The target was a phosphoesterase from an Oscillospiraceae bacterium.

Target sequence: MKILLLSDSHGRTDYIDELFDIIGPVDMIVFCGDMDDDCDYISYVAPQTTAQIGVCGNNDWYSSRPKQTVFNLDGLRFYVTHGHTERVKAGMEGLARAARSADCSIALFGHTHKALDCELNGIRLINPGALSGAHPSYAVLTVENGTLVSVALLEL

Starting minibinder: QSEEFRREMRALSDLIERFRAGEVSGEEVAEAFEKLAEKSNPRQKKFVFKMYERFVKILRRAQ

Modelled complex:
Amino acid sequence: MKILLLSDSHGRTDYIDELFDIIGPVDMIVFCGDMDDDCDYISYVAPQTTAQIGVCGNNDWYSSRPKQTVFNLDGLRFYVTHGHTERVKAGMEGLARAARSADCSIALFGHTHKALDCELNGIRLINPGALSGAHPSYAVLTVENGTLVSVALLEL
Amino acid sequence: QSEEFRREMRALSDLIERFRAGEVSGEEVAEAFEKLAEKSNPRQKKFVFKMYERFVKILRRAQ
Repeated sequence: MKILLLSDSHGRTDYIDELFDIIGPVDMIVFCGDMDDDCDYISYVAPQTTAQIGVCGNNDWYSSRPKQTVFNLDGLRFYVTHGHTERVKAGMEGLARAARSADCSIALFGHTHKALDCELNGIRLINPGALSGAHPSYAVLTVENGTLVSVALLEL
Repeated sequence: QSEEFRREMRALSDLIERFRAGEVSGEEVAEAFEKLAEKSNPRQKKFVFKMYERFVKILRRAQ
């Protein structure tokens, strides 16, 4: 199964359009916040059969989306947040602790605008970077047989 | 966003793909966008116009 991981598009629907013109099929899209309108736009352009999960970011004032959510895929449990409530700009320990408290082994986040794939205290921490700015980025995760077999950090 | 607006936006996105496949004319697509924009509130119009910009880029490349 393939997961498209996006964050921090900040109104750049043109980058969203470009991405969907070049990306192959994915089973799920995860959007880690900033901004709700972009998450809505993704829901209009993405294939209707693709599952979608979104959280609100720190710039999403009146959002119906949760600040955090969890999902299970193939026996793996994923923690999804924008990262501002876990204070990820100050370090990764808060995020790792929040993921562990939710019984997750993987945390997906944004907010820093910096692509990252690292591990802390047994939690895999993945940030796709920002789908905005001069070097817009995204991530593709591949899950097979209960294992996160690859994380590709990519630029448009 | 209302569920009706969501469905209409997805229908426009599908219509763009049908245009790419040669199944509908560019005029049919433009007409559908105009109709949705006319009955949309200002916030909804923002999304309609963003998707219309996508269509215009596709149309220009087809020339």

All structures and binding effects described here were computed rather than measured.

## Round 1

M9Y and R54M on the binder sent predicted binding sharply down from the starting design. M9 had rested against target Y44, and R54 against target D17. The variant had no reliable pose, so crowding by the larger tyrosine and loss of charge beside an aspartate were only possible explanations.

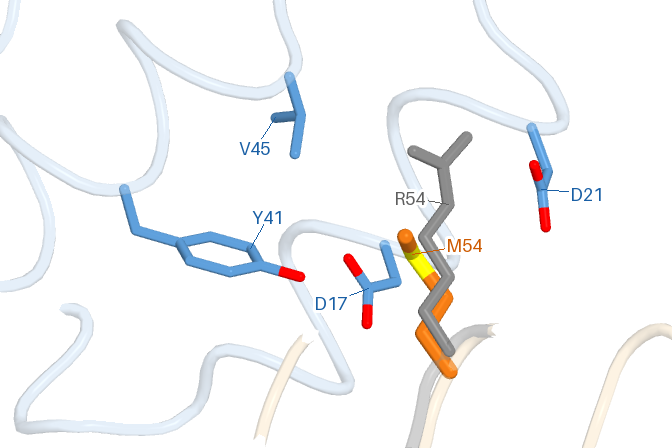
R54M overlaid on the earlier pose near target D17, D21, Y41 and V45, with the old side chain gray, the new one orange and target residues blue. Throughout, dashed lines are the polar contacts of just the one model drawn; the text follows the consensus of the predictions, so the two can differ.

## Round 2

The binder with F5I, R20E and M51Q was predicted to fall far short of the current lead, still the starting design. F5 and M51 had touched target Y44, while R20 formed a salt bridge with target D21. No dependable pose emerged, but charge repulsion and a polar replacement for methionine were plausible liabilities.

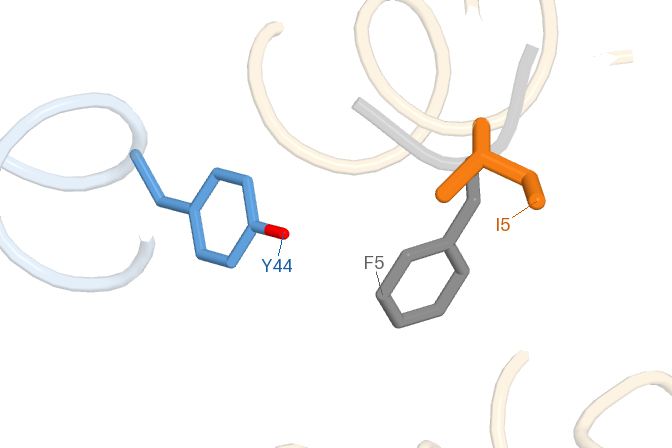
F5I overlaid on the earlier pose beside target Y44.

## Round 3

Relative to the current lead, R6Y and R10T did not appreciably alter the predicted association and were not kept. Both arginines' hydrogen bonds to target S43 disappeared, but both replacements still met target Y44. Binder R54 gained a salt bridge with target D17, perhaps compensating.

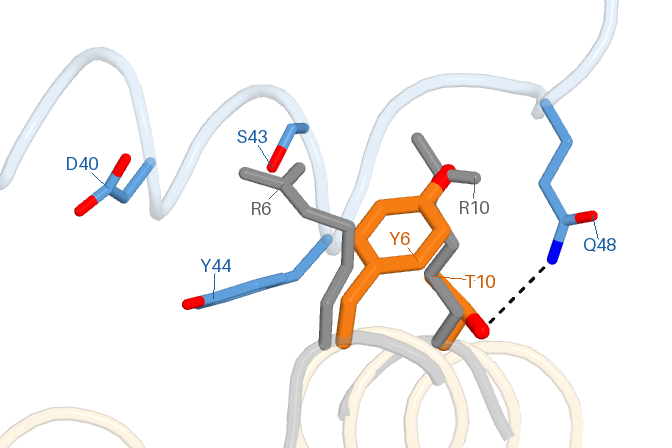
R6Y and R10T with target D40, S43, Y44 and Q48.

## Round 4

The sequence containing R10M and K50R was modelled to bind much more loosely. M10 stayed against target Y44 and Q48, but hydrogen bonds from binder positions 6 and 10 to target S43 vanished. R50 reached target Y41 as well as T13. Round 3 had tolerated losing those bonds, so the contacts left this drop unexplained.

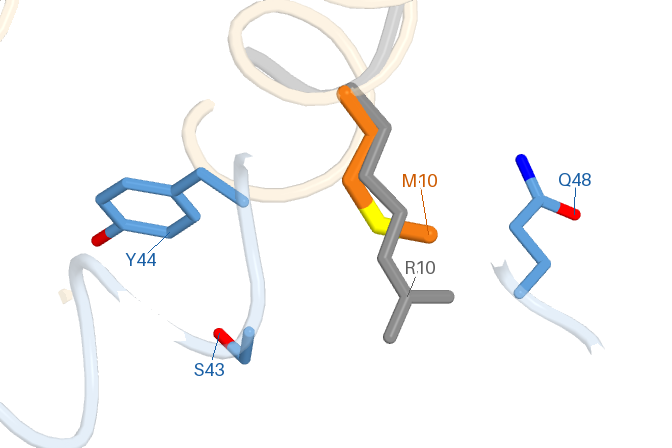
R10M with target S43, Y44 and Q48.

## Round 5

Predicted binding was preserved under Q1A, F5L and R54K, and the lead stood. A1 settled against target D40, L5 only grazed target Y44, and K54 kept a positive charge beside target D17. Binder M51 lost touch with Y44, while binder K50 gained a hydrogen bond to the backbone of target G11.

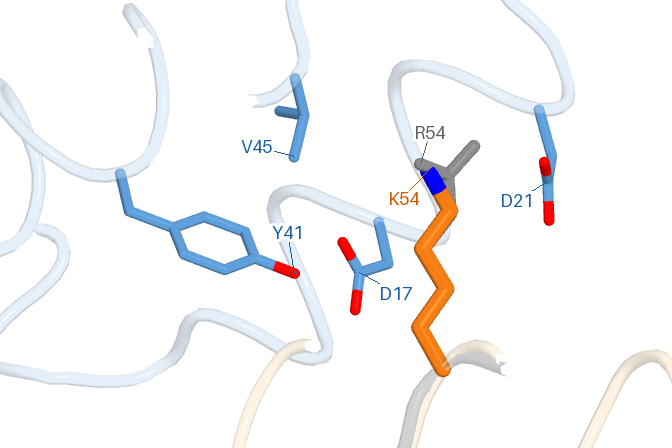
R54K with target D17, D21, Y41 and V45.

## Round 6

R6N and G26A rendered the binder stickier in the model, and this variant became the lead. The shorter N6 hydrogen-bonded to target Y44 instead of S43. Binder D14 gained a hydrogen bond to target Q48, and binder M51 and R54 reached target V45, although binder K46 lost its salt bridge to target D37. A26 made no lasting contact but may have steadied the second helix, since alanine suits helices better than glycine does.

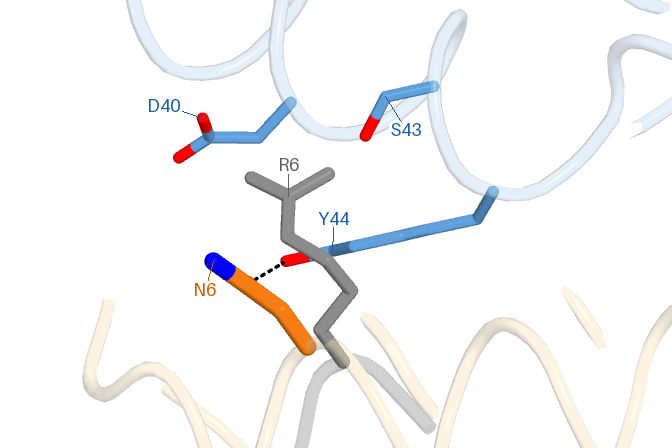
R6N with target D40, S43 and Y44.

## Round 7

With D14Q and M51G on the binder, predicted binding dropped far below the current lead's. Q14 retained the hydrogen bond to target Q48, whereas G51 gave up methionine's contacts with target Y44 and V45. Removing a side chain from this hydrophobic patch probably left a gap and loosened the third helix.

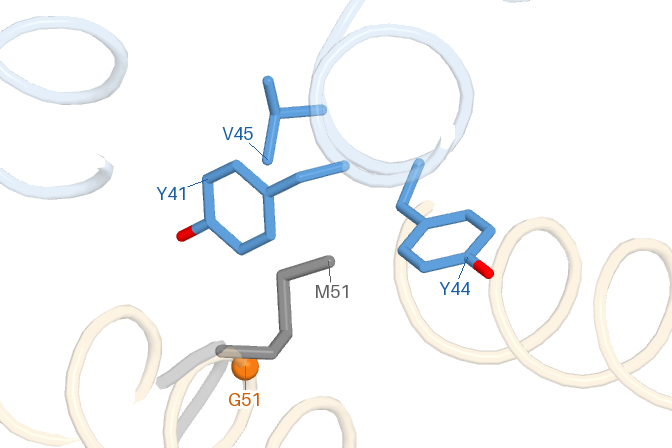
M51G with target Y41, Y44 and V45.

## Round 8

The binder carrying M51H and R54M badly underperformed the current lead in the prediction and yielded no trustworthy pose. Both original residues had covered target V45, with M51 also meeting Y44 and R54 meeting D17. The pair plausibly mismatched this surface, putting a polar ring by hydrophobic groups and a neutral chain by an acid.

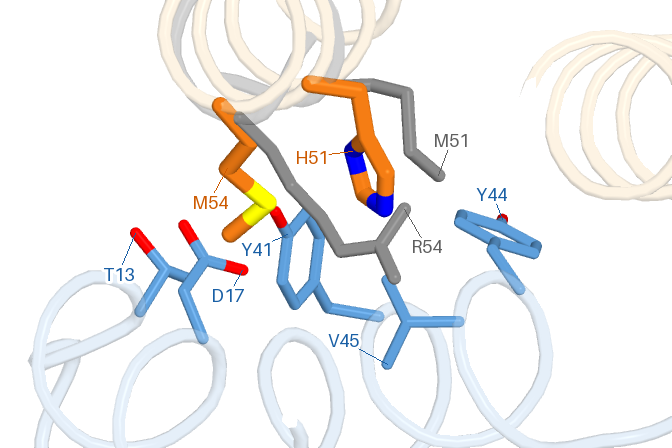
M51H and R54M overlaid on the earlier pose near target T13, D17, Y41, Y44 and V45.

## Round 9

Q1E and F47L left the computed association about level with the current lead, which stayed. E1 made no stable contact. F47 had spanned target D37, D40, Y41 and Y44, but the smaller leucine reached only D37. New links from binder R43 to target D40 and from binder K50 to the target G11 backbone may have offset that loss.

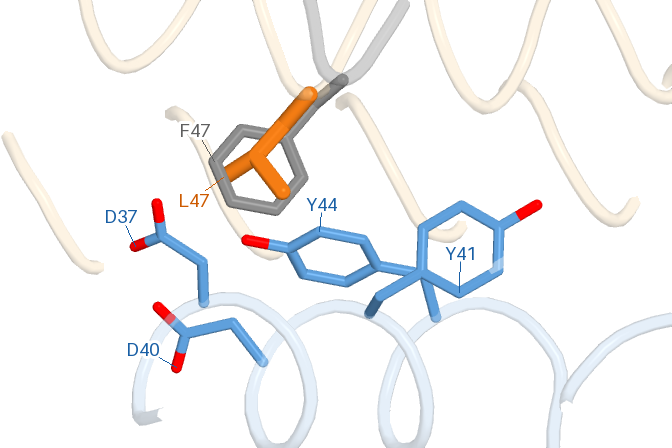
F47L with target D37, D40, Y41 and Y44.

## Round 10

The sequence with R10D, R20N and K50D was expected to bind far less tightly. The original residues had contacted target Y44, D21 and T13, respectively. No convincing pose was found, but removing three positive charges and adding two negative ones probably suited this aspartate-rich target poorly.

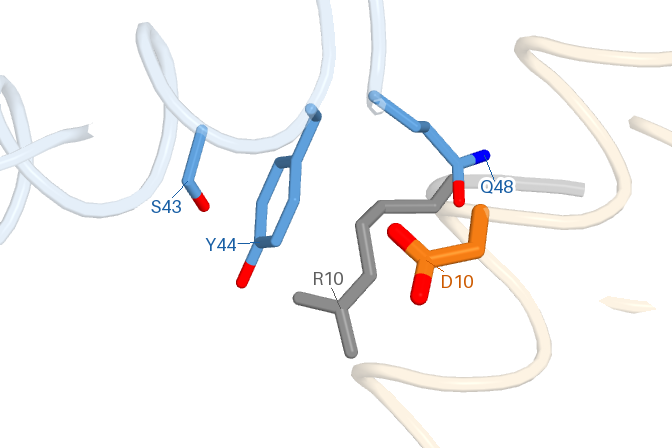
R10D overlaid on the earlier pose near target S43, Y44 and Q48.

## Round 11

Modelled binding held steady under Q1T and K57R, so neither was adopted here. T1 had no persistent contact. K57 had only brushed target D14, whereas R57 formed a salt bridge with target D17. Binder R43 also paired with target D40, but binder R54 left target V45, and the added ion pairs brought no evident net gain.

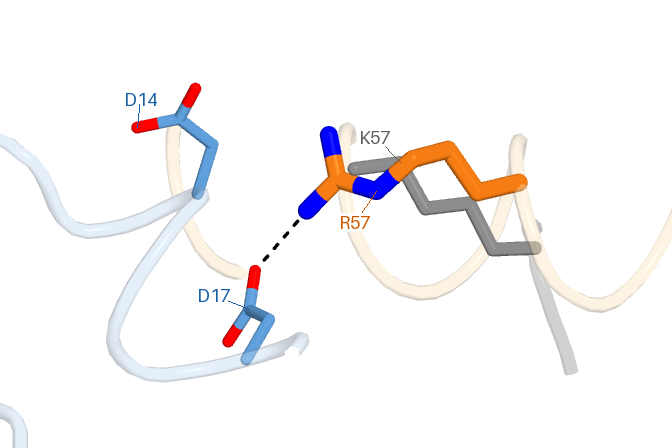
K57R with target D14 and D17.

## Round 12

M9F and M51F made the binder much less sticky in the prediction, with no pose that could be trusted. Both methionines had lain against target Y44, and M51 against V45 too. Phenylalanine is also hydrophobic, but its rigid ring may not have fitted where flexible chains did.

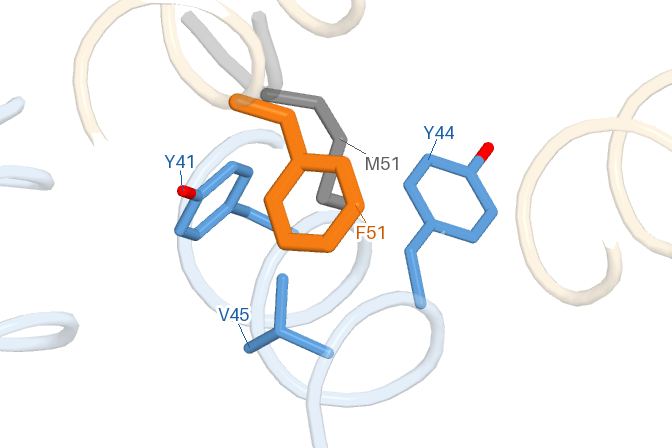
M51F with target Y41, Y44 and V45.

## Round 13

R43K and M51H on the binder took predicted binding steeply down. K43 preserved the salt bridge with target D37, while H51 touched target V45 but no longer Y44. The polar, rigid histidine seemed the likelier cause, though it was not tested alone.

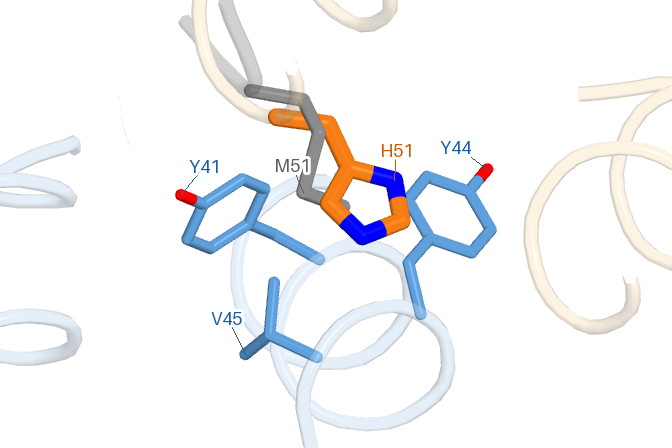
M51H with target Y41, Y44 and V45.

## Round 14

The binder with F5L and R61S was predicted to trail the current lead by a wide margin. Position 5 skimmed target Y44 both before and after. Near the end of the third helix, S61 lost arginine's salt bridge with target D21, and binder R54 slipped off target V45. Since F5L had been tolerated in round 5, the lost charge was the stronger suspect, despite new salt bridges to target D37 and D40.

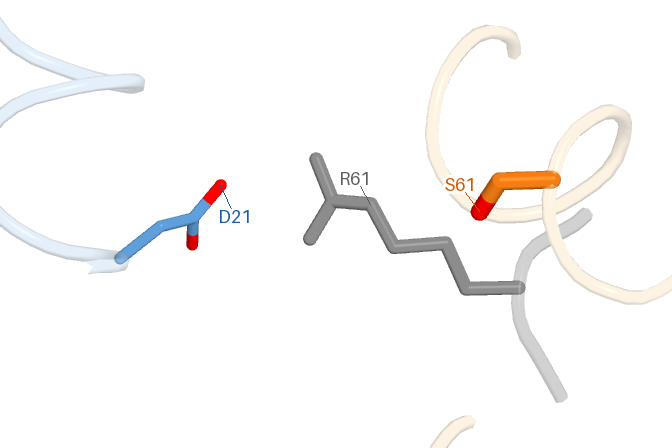
R61S beside target D21.

## Round 15

Relative to the current lead, D14S, R20N and K50H greatly weakened the modelled association. H50 gained hydrogen bonds to target T13 and D17, but S14 lost its bond to target Q48, N20 lost the salt bridge to target D21, and binder M51 parted from target Y44. Those losses apparently outweighed the new bonds.

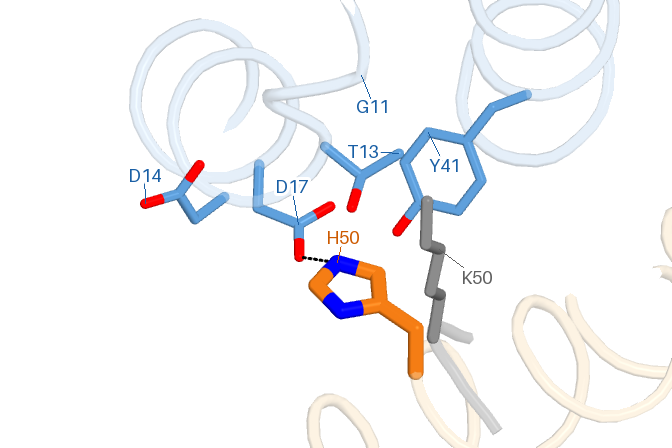
K50H with target G11, T13, D14, D17 and Y41.

## Round 16

The sequence containing K46Y and R61K was predicted to bind more tightly and took over as lead. K46 had lacked a steady partner, and Y46 only lightly touched target G11 and T13. K61 kept the positive charge and the salt bridge with target D21. These small contact changes did not clearly explain the gain.

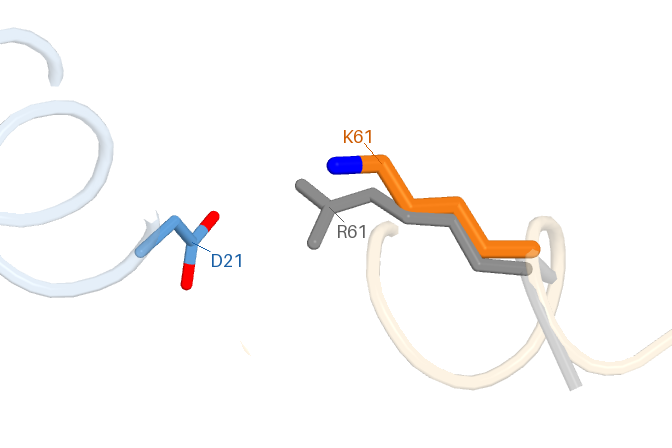
R61K beside target D21.

## Round 17

Computed binding improved under Q1L, K57R and L59Y, and all were carried forward. L1 rested on target D40, which glutamine had only grazed, and R57 lay against target D17. Y59 made no sustained contact, and binder K61 lost its bridge to target D21. K57R had brought no gain alongside Q1T, suggesting that its companions or the updated lead mattered.

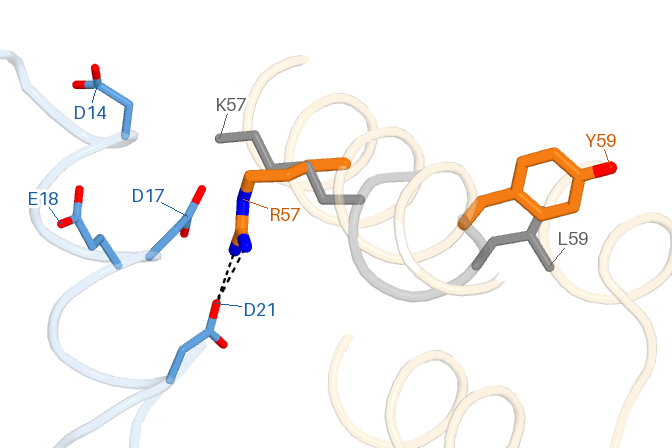
K57R and L59Y with target D14, D17, E18 and D21.

## Round 18

L1W, R10Q and K50T left the binder far less sticky in the model. The bulky W1 only brushed target D40 and Y44, and Q10 kept target Y44 but lost Q48. T50 still met target T13 and Y41. Losing two positive charges near an acidic surface may have contributed.

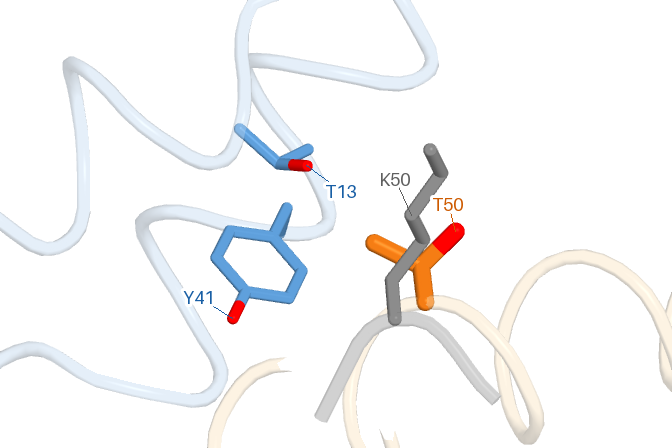
K50T with target T13 and Y41.

## Round 19

With S13G, A37Y and V56M on the binder, predicted binding fell heavily. G13 lost serine's hydrogen bond to the backbone of target Y44, while positions 37 and 56 stayed off the interface. The salt bridge from binder R20 to target D21 also disappeared. Glycine may have loosened the first helix, or the larger residues may have disturbed the fold.

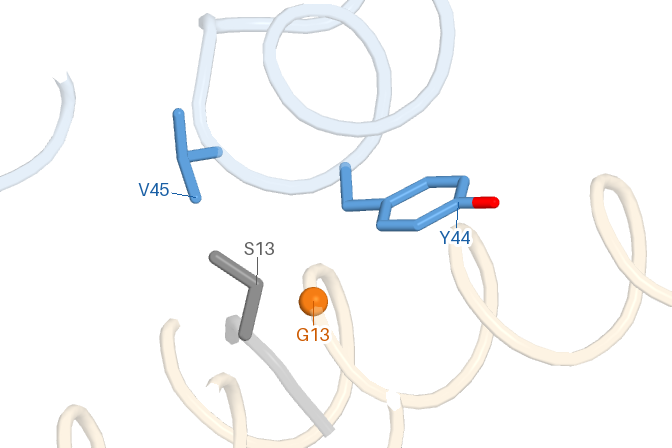
S13G with target Y44 and V45.

## What the predictions favor

The best design came from round 17 and carried Q1L, R6N, G26A, K46Y, K57R, L59Y and R61K. It was predicted to bind far better than the start, with a confidently modelled interface.

Final minibinder: LSEEFNREMRALSDLIERFRAGEVSAEEVAEAFEKLAEKSNPRQKYFVFKMYERFVRIYRKAQ

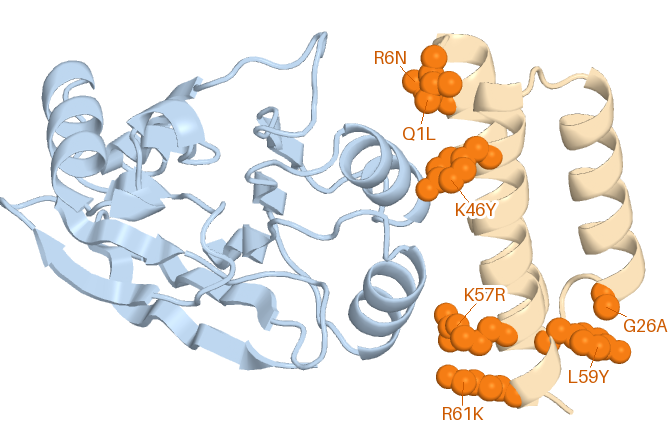
The final complex, with the target pale blue, the binder pale orange and side chains that differ from the start as orange spheres.

The predictions favored surrounding target Y44 with flexible hydrophobic chains, binder M9 and M51, and small hydrogen-bonding residues, binder N6 and S13. Binder F47 covered the neighboring surface, although leucine was tolerated, and binder D14 hydrogen-bonded to target Q48.

Around that center, they favored positive side chains facing the target's acids: binder R20 at D21, R43 at D37, and R54 and R57 at D17. Binder position 61 fared best with a basic residue, even though its salt bridge did not persist, and position 50 with lysine against target T13 and Y41.

They disfavored aromatic residues at binder position 9, glycine at 13, loss of positive charge at 20 or 54, and every replacement tried for K50 or M51. Because substitutions always came in groups, these preferences remained inferences, and extra contacts alone did not guarantee better predicted binding.